A nanobody on a Wickerhamomyces acetyltransferase-domain protein, one mutation at a time

Two neighboring prolines stand out on the target surface studied here. They form a firm, greasy ridge with no charge of its own, yet arginines, a lysine and several acids lie close by. A binder had to suit both characters at once. The target was the maltose/galactoside acetyltransferase domain-containing protein from Wickerhamomyces, and the binder was a nanobody. Structures and verdicts alike were computed, the verdicts from how the predicted interfaces looked, and nothing was measured.

Target sequence: MAQRFEKNQELIQYAYENLKGIPLNCDEYEKMISGMHYHCWTPELDNARLERHEQARQYGDISFRDFQTTPEFHKARYEYLKKIFGKVGDEVNSLYIEPPFNIDYGFNVSLGERFYANFNLTILDCSIVKIGDYVMCGPNVTLSCASHSLDPYERTIKDIEWAREITIGDAVWLGAGVTVLGGVTIGEGAVIGANSVVTKDIPPYTVYAGTPARFIKNIEVVSKESQIEELGKVRFGN
Starting nanobody: EVQLVESGGGVVQPGGSLRLSCVASRINFSEHLMAWYRQTPGNQRDWLATIDYDDESRYADSVKGRFTVSRDNAKNTVYLQMNSLRPEDTALYYCRDIYFDYWGQGTLVTVSS

In silico complex, binder last:
């Protein structure tokens, strides 16, 4: 995805309104999340990233043996993840990430309700990563916002780097080993087959797979709102 | 604030055509995945079509071959050309910016004799 050359006020506003732990009044942070050329080695960004790397490593040290009950263990993990990510869902039992996992900053990640990720999740959140409700990740999923110029002199001598945001809609299933590149929007209900590389936007309710991911088929949604309404009648009907 | 405003709905006979427009204000959607949905009373919104950054389009099976999505980035506008309309196409039609999850208020299409 292409580099931007001016700040993206909508992304900046989103970050300030929704994400905890972000650097405030930091010009390089605003450039970073906007998709502009930025400098990750500035003290504020570099220190933030190093601190969050340490926190992500320590998440895996939370031992179930230190808790009297399994619910207490899961609550401790949830409360820890709340400190790492910029936003998480409100339900205590709705956020499950199997350790280890890796992030750049963590605070650029917004997770919806009931996010699940298996082992070795990696999120290079040098831009905003917005994840909806009921998203499931198999093991070894990578979300990578980072990008560099194809020109070798630009990415080395000129140190030109940018990142583009990733958006994942509700109820998306990312198969094991899937990689999603920066600037990609995945519509709700999509399924990405195992070991795929997603380089372009994915329509809602479709299956994509491959390297790069290509359209496989539309998903037929068989659930109906009438089934939800009938469940409600049983609950209140006594 | 950001607004998506659909227009072009109305009453049309079976077999007829309509062109819907969706104009965005206060955002530039040229890099965004844009979509059309429709909704009948008591049902969830059904995805119909998307158009991405590269002007690649994709369609739900129910409308493939009859509907065409297009975009004019200079006018910040997305279109839905609907041909060979059927009574079952009667619905409230929504434009959506999937990137930011913005929705319009919808435009009503009625297909009847």
């Amino acid at each position: 995805m292409a580099q931007r050359f001016e700040k993206n006020q909508e992304l900046i506003q989103y970050a300030y309104e929704n994400l905890k732990g972000i650097p405030l009044n930091c010009d390089e942070y605003e450039k970073m999340i906007s998709g502009m050329h930025y400098h990750c080695w500035t003290p504020e960004l570099d220190n933030a990233r190093l601190e969050r790397h340490e926190q992500a490593r320590q998440y895996g040290d939370i031992s179930f043996r230190d808790f009297q009950t399994t619910p207490e263990f899961h609550k401790a993990r949830y409360e820890y993840l709340k400190k790492i990510f910029g936003k998480v869902g409100d339900e205590v039992n709705s956020l499950y990430i199997e350790p280890p996992f890796n992030i750049d900053y963590g605070f650029n990640v917004s997770l919806g309700e009931r996010f699940y990720a298996n082992f070795n999740l990696t999120i290079l959140d040098c831009s905003i990563v917005k994840i909806g409700d009921y998203v499931m990740c198999g093991p070894n999923v990578t979300l990578s916002c980072a990008s560099h110029s194809l020109d070798p002199y630009e990415r080395t001598i000129k140190d030109i780097e940018w990142a583009r945001e990733i958006t994942i809609g509700d109820a998306v299933w990312l198969g094991a080993g899937v990689t999603v590149l920066g600037g990609v929007t995945i519509g709700e209900g999509a399924v990405i087959g195992a070991n795929s590389v997603v380089t372009k936007d994915i329509p809602p309710y479709t299956v994509y797979a491959g390297t790069p991911a290509r359209f496989i088929k539309n998903i037929e949604v068989v659930s109906k709102e009438s089934q939800i309404e009938e469940l409600g009648k049983v609950r209140f009907g006594n | 604030e950001v607004q998506l405003v659909e227009s072009g709905g109305g009453v049309v006979q079976p077999g007829g055509s309509l062109r819907l427009s969706c104009v965005a204000s206060r955002i530039n959607f040229s890099e965004h995945l844009m979509a059309w949905y429709r909704q009948t009373p008591g049902n969830q919104r059904d995805w119909l079509a998307t158009i991405d950054y590269d002007d690649e389009s994709r369609y739900a099976d129910s409308v493939k071959g009859r509907f065409t999505v297009s975009r004019d980035n200079a006018k910040n506008t997305v279109y839905l050309q609907m041909n060979s309309l059927r009574p079952e196409d009667t619905a409230l039609y929504y434009c959506r910016d999937i990137y930011f999850d913005y929705w319009g208020q919808g435009t009503l299409v009625t297909v009847s004799s």

Residues are numbered sequentially along each chain. The prolines are the target's Pro203 and Pro204, and in the starting model the nanobody's Trp47, Thr50 and Arg58 leaned on that ridge. Glu31 paired with the target's Arg4 and Arg164, Arg96 with its Glu188, and Asp54 with its Lys200. Each mutant below was compared with the working design, meaning the best one so far.

The first mutant put glutamate in place of Leu33, in CDR1. By the model it was much less likely to bind, so the working design stayed as it was. Leu33 had rested against the target's Asp201. The mutant could not be placed reliably, so its contacts cannot be read, but a second acid beside Asp201 would probably have been repelled.

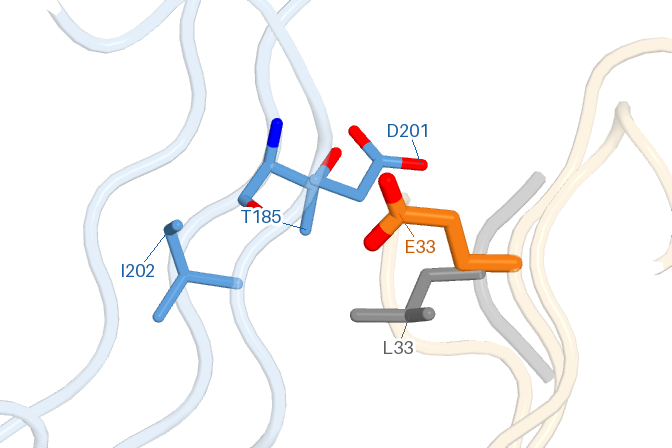
Glutamate in place of Leu33 is laid onto the earlier design's pose, with the old side chain in gray, the new one in orange, and the target's Thr185, Asp201 and Ile202 in blue. Only one of the repeated predictions is pictured each time, with dashes for its possible hydrogen bonds; the text counts only contacts that most of the models share.

Next came proline in place of Asp52, in CDR2. The model expected no real change, and the mutation was not kept. Both residues made only slight contact with the target's Asp201. Nearby, the binder's Asp54 lost its salt bridge with Lys200 while Asp55 moved against that same lysine, which may be why little changed overall.

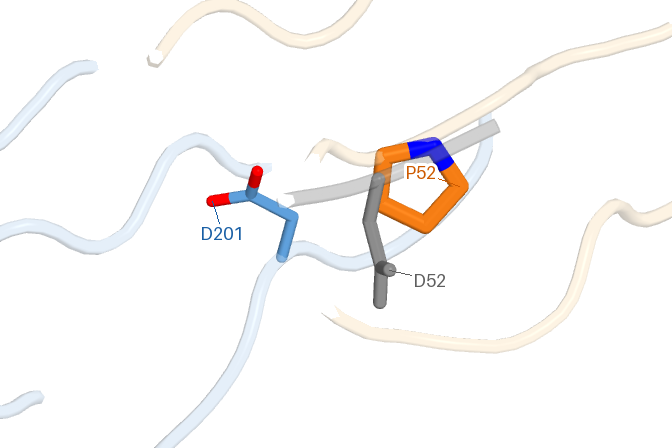
Proline in place of Asp52 is shown near the target's Asp201.

The third mutant had phenylalanine in place of Tyr99, in CDR3. It was computed to be unfavorable, and the working design stood. Tyr99 had both touched and hydrogen-bonded the target's Glu165. Phenylalanine still touched Glu165, reached Leu11, and gained a hydrogen bond from its backbone to Lys130, but its side chain could not hydrogen-bond. That lost polar link to Glu165 is a likely reason for the decline.

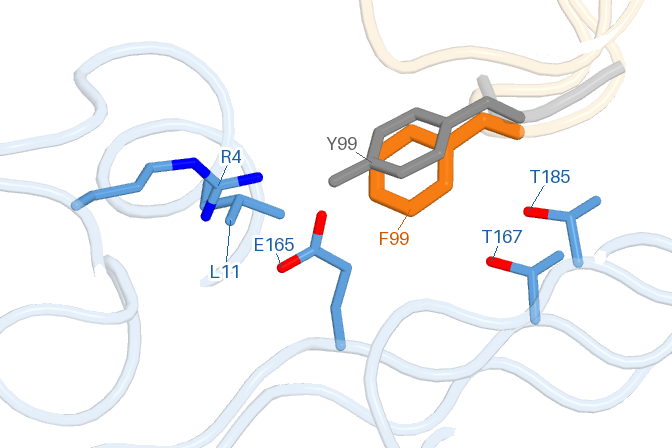
Phenylalanine in place of Tyr99 is shown with the target's Arg4, Leu11, Glu165, Thr167 and Thr185.

Then two mutations were made together: serine in place of Asp52 and asparagine in place of Tyr99. This mutant was more likely to bind, by the model, and became the working design. Ser52 grazed Asp201 much as Asp52 had. Asn99 gave up Glu165 but touched and hydrogen-bonded the target's Thr185, and its backbone bonded to Lys130. A small polar side chain plausibly suits a threonine, though the pair was never separated, so the gain cannot be assigned to either change.

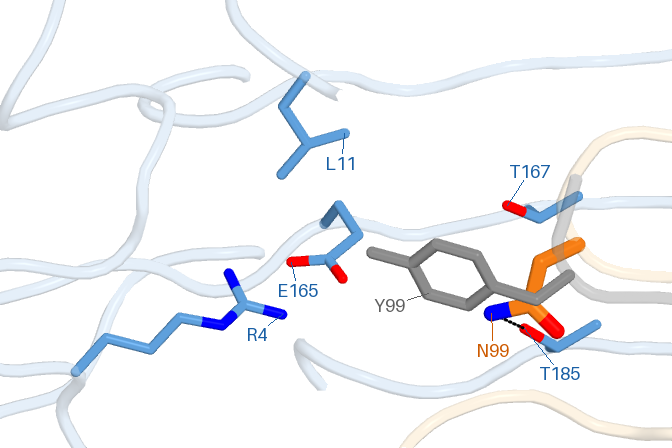
Asparagine in place of Tyr99 is shown with the target's Arg4, Leu11, Glu165, Thr167 and Thr185.

Another pair followed: aspartate in place of Asn28, in CDR1, and lysine in place of Arg58, in CDR2. Together they were expected to hurt badly, and neither was kept. Asn28 had lightly met the target's Asn8 and Glu10, while Arg58 had lain against Pro203 and Phe215 and hydrogen-bonded Tyr208. No dependable placement emerged for the mutant. Aspartate near Glu10 would bring two negative charges together, a possible cause, but this test alone could not separate the two changes.

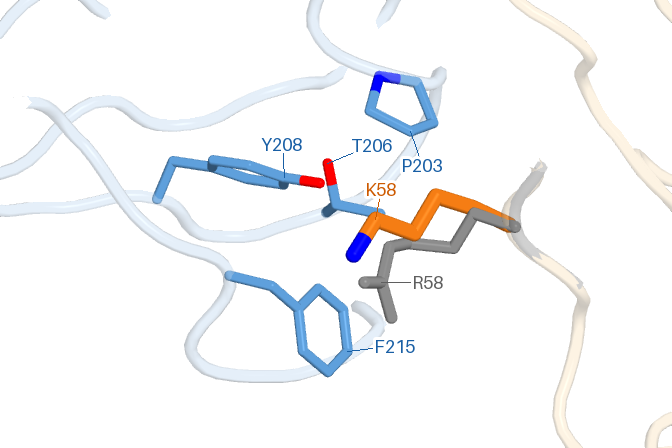
Lysine in place of Arg58 is laid onto the earlier design's pose, with the target's Pro203, Thr206, Tyr208 and Phe215.

Phenylalanine in place of Tyr59, at the end of CDR2, was computed to be favorable, and it was carried forward. The contact at this position did not change: before and after, the residue's backbone hydrogen-bonded the target's Asn218. Elsewhere, the binder's Glu31 no longer sat uncomfortably near the target's Glu165. That may have helped, but the contacts do not really explain the gain.

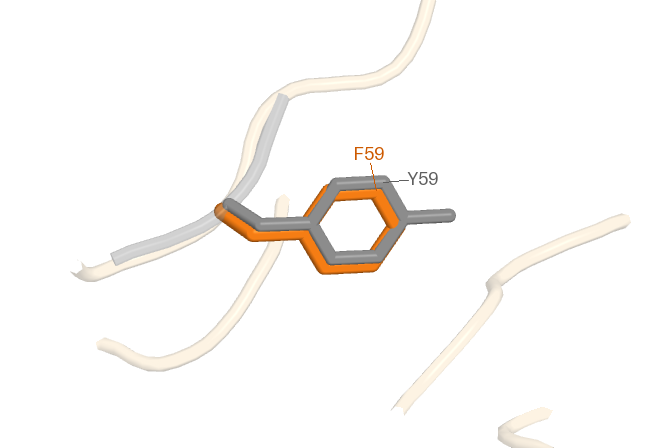
Phenylalanine in place of Tyr59 is shown, with no target residue close enough to be drawn.

Asparagine in place of Phe100, in CDR3, left predicted binding about level, so the working design was retained. Phe100 had pressed against the target's Glu10 and Leu11. Asn100 instead hydrogen-bonded Glu10 and Lys130. The new polar contacts probably made up for the lost greasy one.

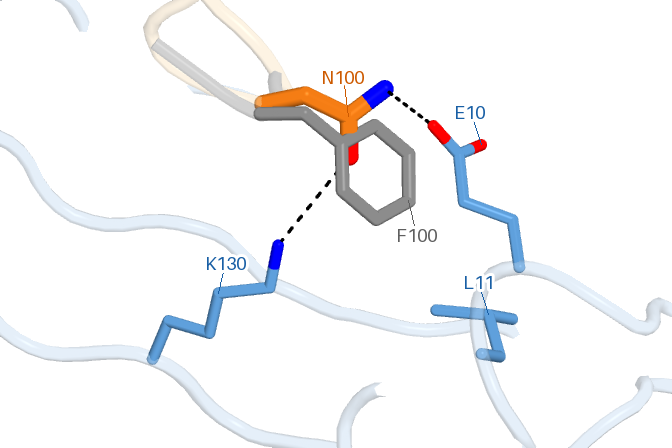
Asparagine in place of Phe100 is shown with the target's Glu10, Leu11 and Lys130.

Lysine in place of Arg58 was then tried alone, and the model again saw no meaningful difference; arginine stayed. Either residue lay against the target's Pro203 and Phe215, as might be expected of two long, positively charged side chains. This shifts suspicion for the earlier double mutant toward Asp28, although the working design had changed slightly in between.

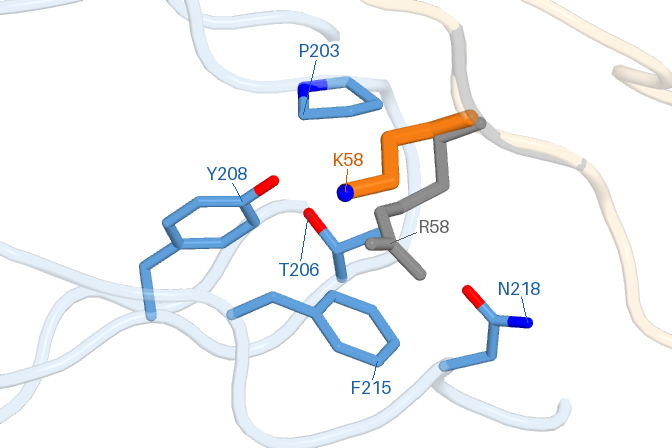
Lysine in place of Arg58 is shown with the target's Pro203, Thr206, Tyr208, Phe215 and Asn218.

With phenylalanine in place of Thr50, in CDR2, the mutant was far less likely to bind, by the model, and it was set aside. Phe50 still met both prolines, as Thr50 had. The losses were elsewhere: Asp54 let go of Lys200, and Ile98 and Asn99 came away from Thr185, while His32 gained a hydrogen bond to Glu10. The larger ring probably crowded this spot and disturbed its neighbors.

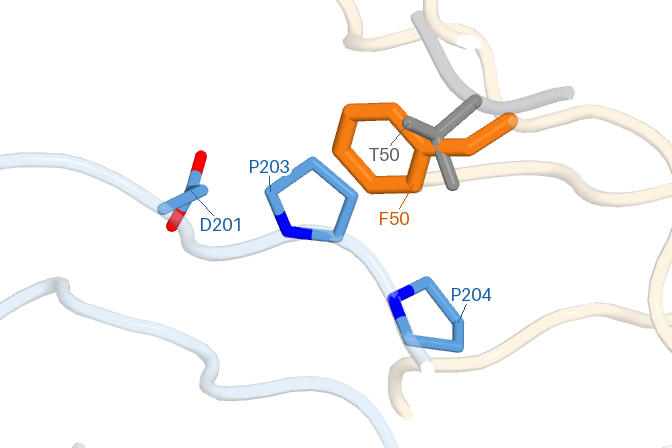
Phenylalanine in place of Thr50 is shown with the target's Asp201, Pro203 and Pro204.

A further double mutant carried tyrosine in place of Arg58 and serine in place of Asn99. It was computed to be unfavorable, and the working design held. Tyr58 kept Pro203 but lost Phe215. Ser99 still touched and hydrogen-bonded Thr185, while its backbone bond moved from Lys130 to Thr167. The lost contact with Phe215 may have mattered, but the two effects cannot be told apart.

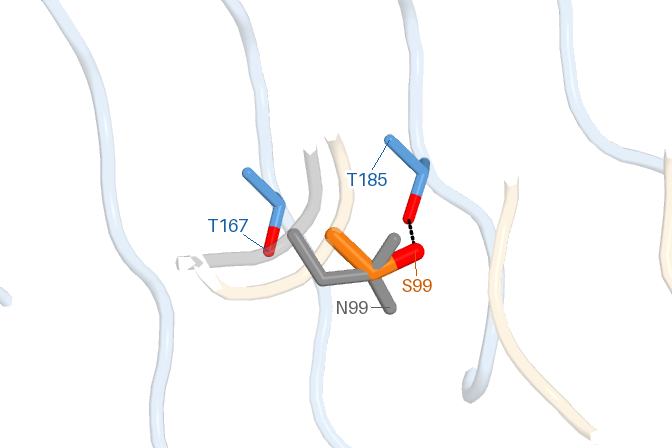
Serine in place of Asn99 is shown with the target's Thr167 and Thr185.

Lysine in place of Asn99 was expected to help, and this mutant became the working design. Asn99's contacts with Thr185 and its backbone bond to Lys130 gave way to a salt bridge with the target's Glu165, a side-chain hydrogen bond to the backbone of Gly183, and a backbone bond to Thr167. Arg164, also positive, lay nearby, a possible cost. The attraction between Lys99 and Glu165 probably outweighed it.

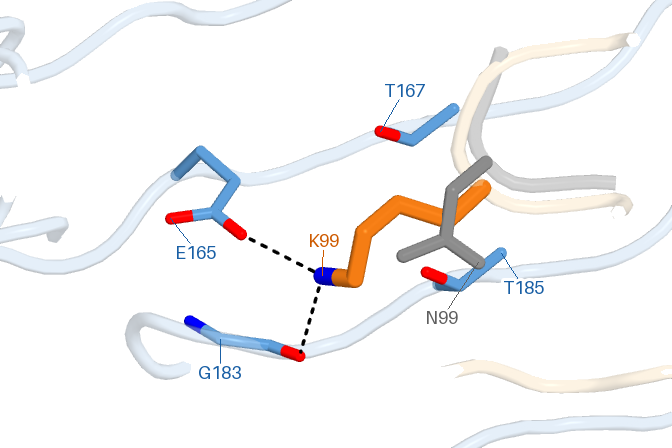
Lysine in place of Asn99 is shown with the target's Glu165, Thr167, Gly183 and Thr185.

Position 50 was tested again, with aspartate in place of Thr50. The model put this mutant far behind the working design, which did not change. Asp50 kept Pro203 but lost Pro204. Trp47 also left Pro203, Arg58 left Phe215, and the backbone bond from Phe59 to Asn218 disappeared; Lys99 newly rested against Glu165. A charged side chain is probably a poor match for bare proline.

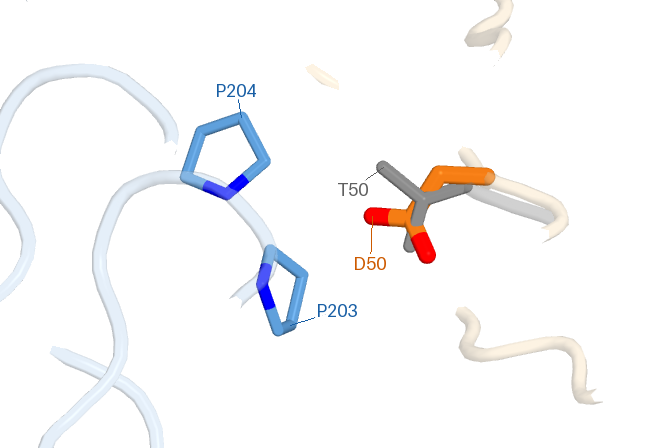
Aspartate in place of Thr50 is shown with the target's Pro203 and Pro204.

Two CDR3 mutations came next: tryptophan in place of Arg96 and valine in place of Ile98. Together they were expected to hurt, and both were dropped. Arg96 had formed a salt bridge with the target's Glu188, which Trp96 only brushed. Val98 kept Thr185 but lost Pro204, and Tyr37 no longer lay against Glu188. Losing the charge pair is a reasonable suspect, though the smaller valine may have contributed.

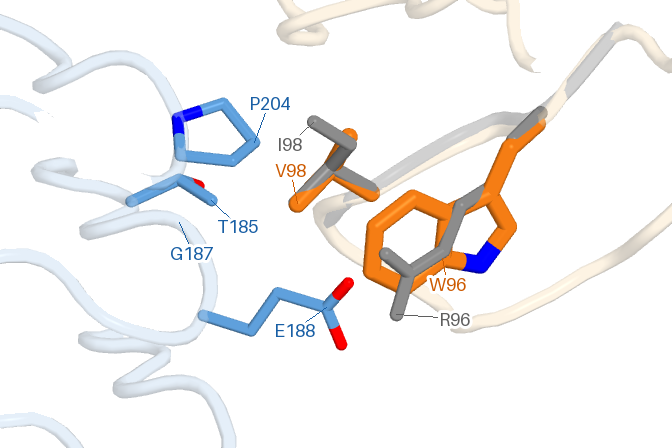
Tryptophan in place of Arg96 and valine in place of Ile98 are shown with the target's Thr185, Gly187, Glu188 and Pro204.

Leucine in place of Glu31, in CDR1, was paired with lysine in place of Arg58. The combination was much less likely to bind, by the model, and was not adopted. Glu31 had bridged to the target's Arg4 and Arg164, and Arg58 had met Pro203, Phe215 and Tyr208. The mutant had no trustworthy placement. Lysine alone had made little difference in an earlier working design, so the uncharged Leu31 seemed the likelier problem.

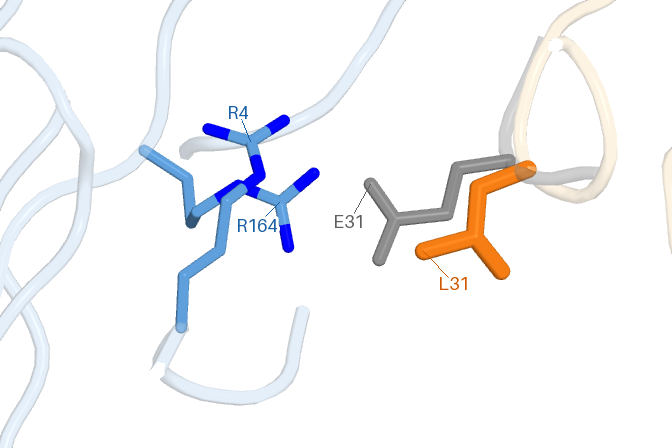
Leucine in place of Glu31 is laid onto the earlier design's pose, with the target's Arg4 and Arg164.

Tyrosine in place of Glu31, made alone, was also computed to be strongly unfavorable, and Glu31 stayed. Once more the mutant could not be placed with any certainty. Tyrosine is large and can hydrogen-bond, but it lacks the negative charge that answered Arg4 and Arg164, which probably explains the loss.

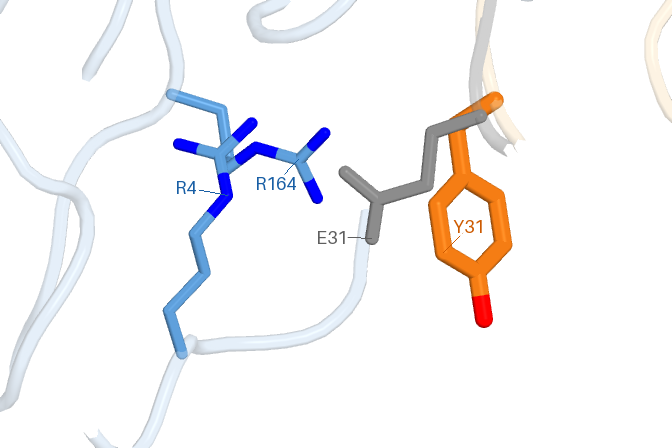
Tyrosine in place of Glu31 is shown with the target's Arg4 and Arg164.

Phenylalanine in place of Tyr102, near the end of CDR3, was predicted to bind about as well as the working design, which was kept. Tyr102 had touched and hydrogen-bonded the target's Glu10; Phe102 held no lasting contact. Ile27 moved against Glu10 instead, which may have covered part of the loss.

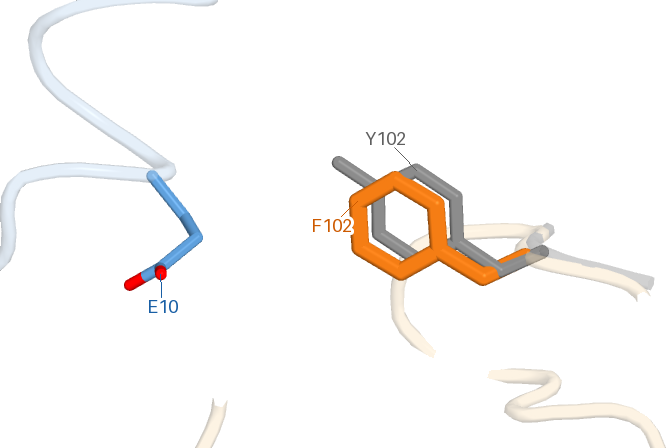
Phenylalanine in place of Tyr102 is shown with the target's Glu10.

Finally, phenylalanine in place of Arg58 was less likely to bind, by the model, and the mutation was rejected. Phe58 kept Pro203 but lost Phe215 and the hydrogen bond to Tyr208, although Lys99 gained contact with Glu165. An uncharged ring probably could not replace arginine's long, polar reach.

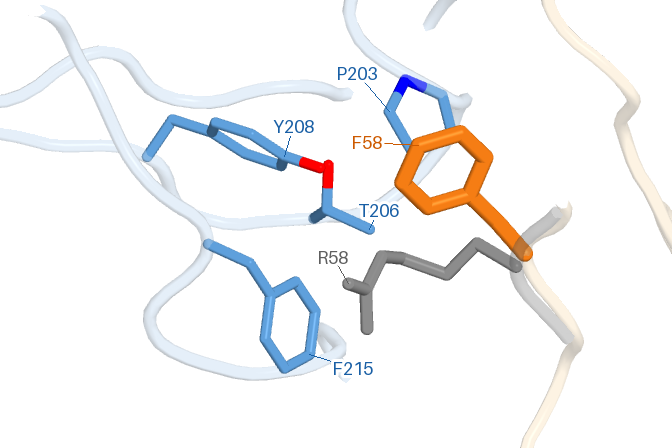
Phenylalanine in place of Arg58 is shown with the target's Pro203, Thr206, Tyr208 and Phe215.

The best design was therefore the one completed by Lys99. It differed from the start by Ser52, Phe59 and Lys99, and was computed to be far more likely to bind than the starting nanobody.

Final nanobody: EVQLVESGGGVVQPGGSLRLSCVASRINFSEHLMAWYRQTPGNQRDWLATISYDDESRFADSVKGRFTVSRDNAKNTVYLQMNSLRPEDTALYYCRDIKFDYWGQGTLVTVSS

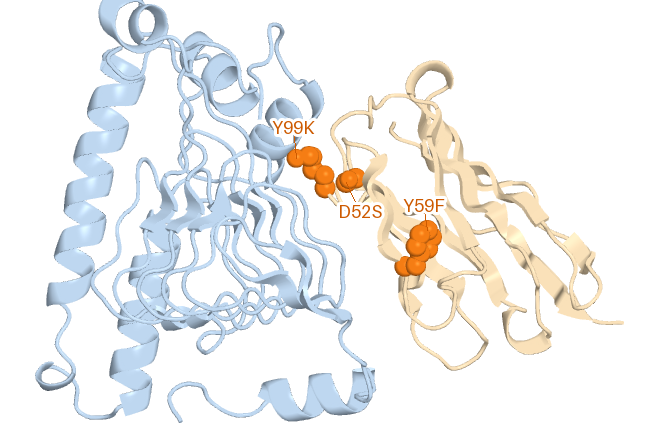
The whole final complex is shown with the target in pale blue, the binder in pale orange, and the side chains that differ from the start as orange spheres.

For this target, the predictions favored matching charges around a snug, uncharged center. Position 31 needed an acid facing Arg4 and Arg164; tyrosine failed there alone, and leucine failed in a pair. Position 99 did best with lysine, which reached Glu165, while phenylalanine did worse than the original tyrosine. Position 58 favored a long, positive side chain, arginine or lysine, over an aromatic ring, though tyrosine was tested only in a pair. Position 50, against the prolines, wanted something small and uncharged like threonine, neither bulky nor acidic. Leu33 should not become an acid beside Asp201, and aspartate at position 28 looked risky near Glu10. Keeping Arg96 opposite Glu188 and Ile98 against Pro204 seemed wise, although those two were changed only together. Phenylalanine was favored at position 59 for reasons the contacts left unclear. Positions 52, 100 and 102 tolerated at least one substitution each, so they offer more freedom than the charged pairs and the proline ridge.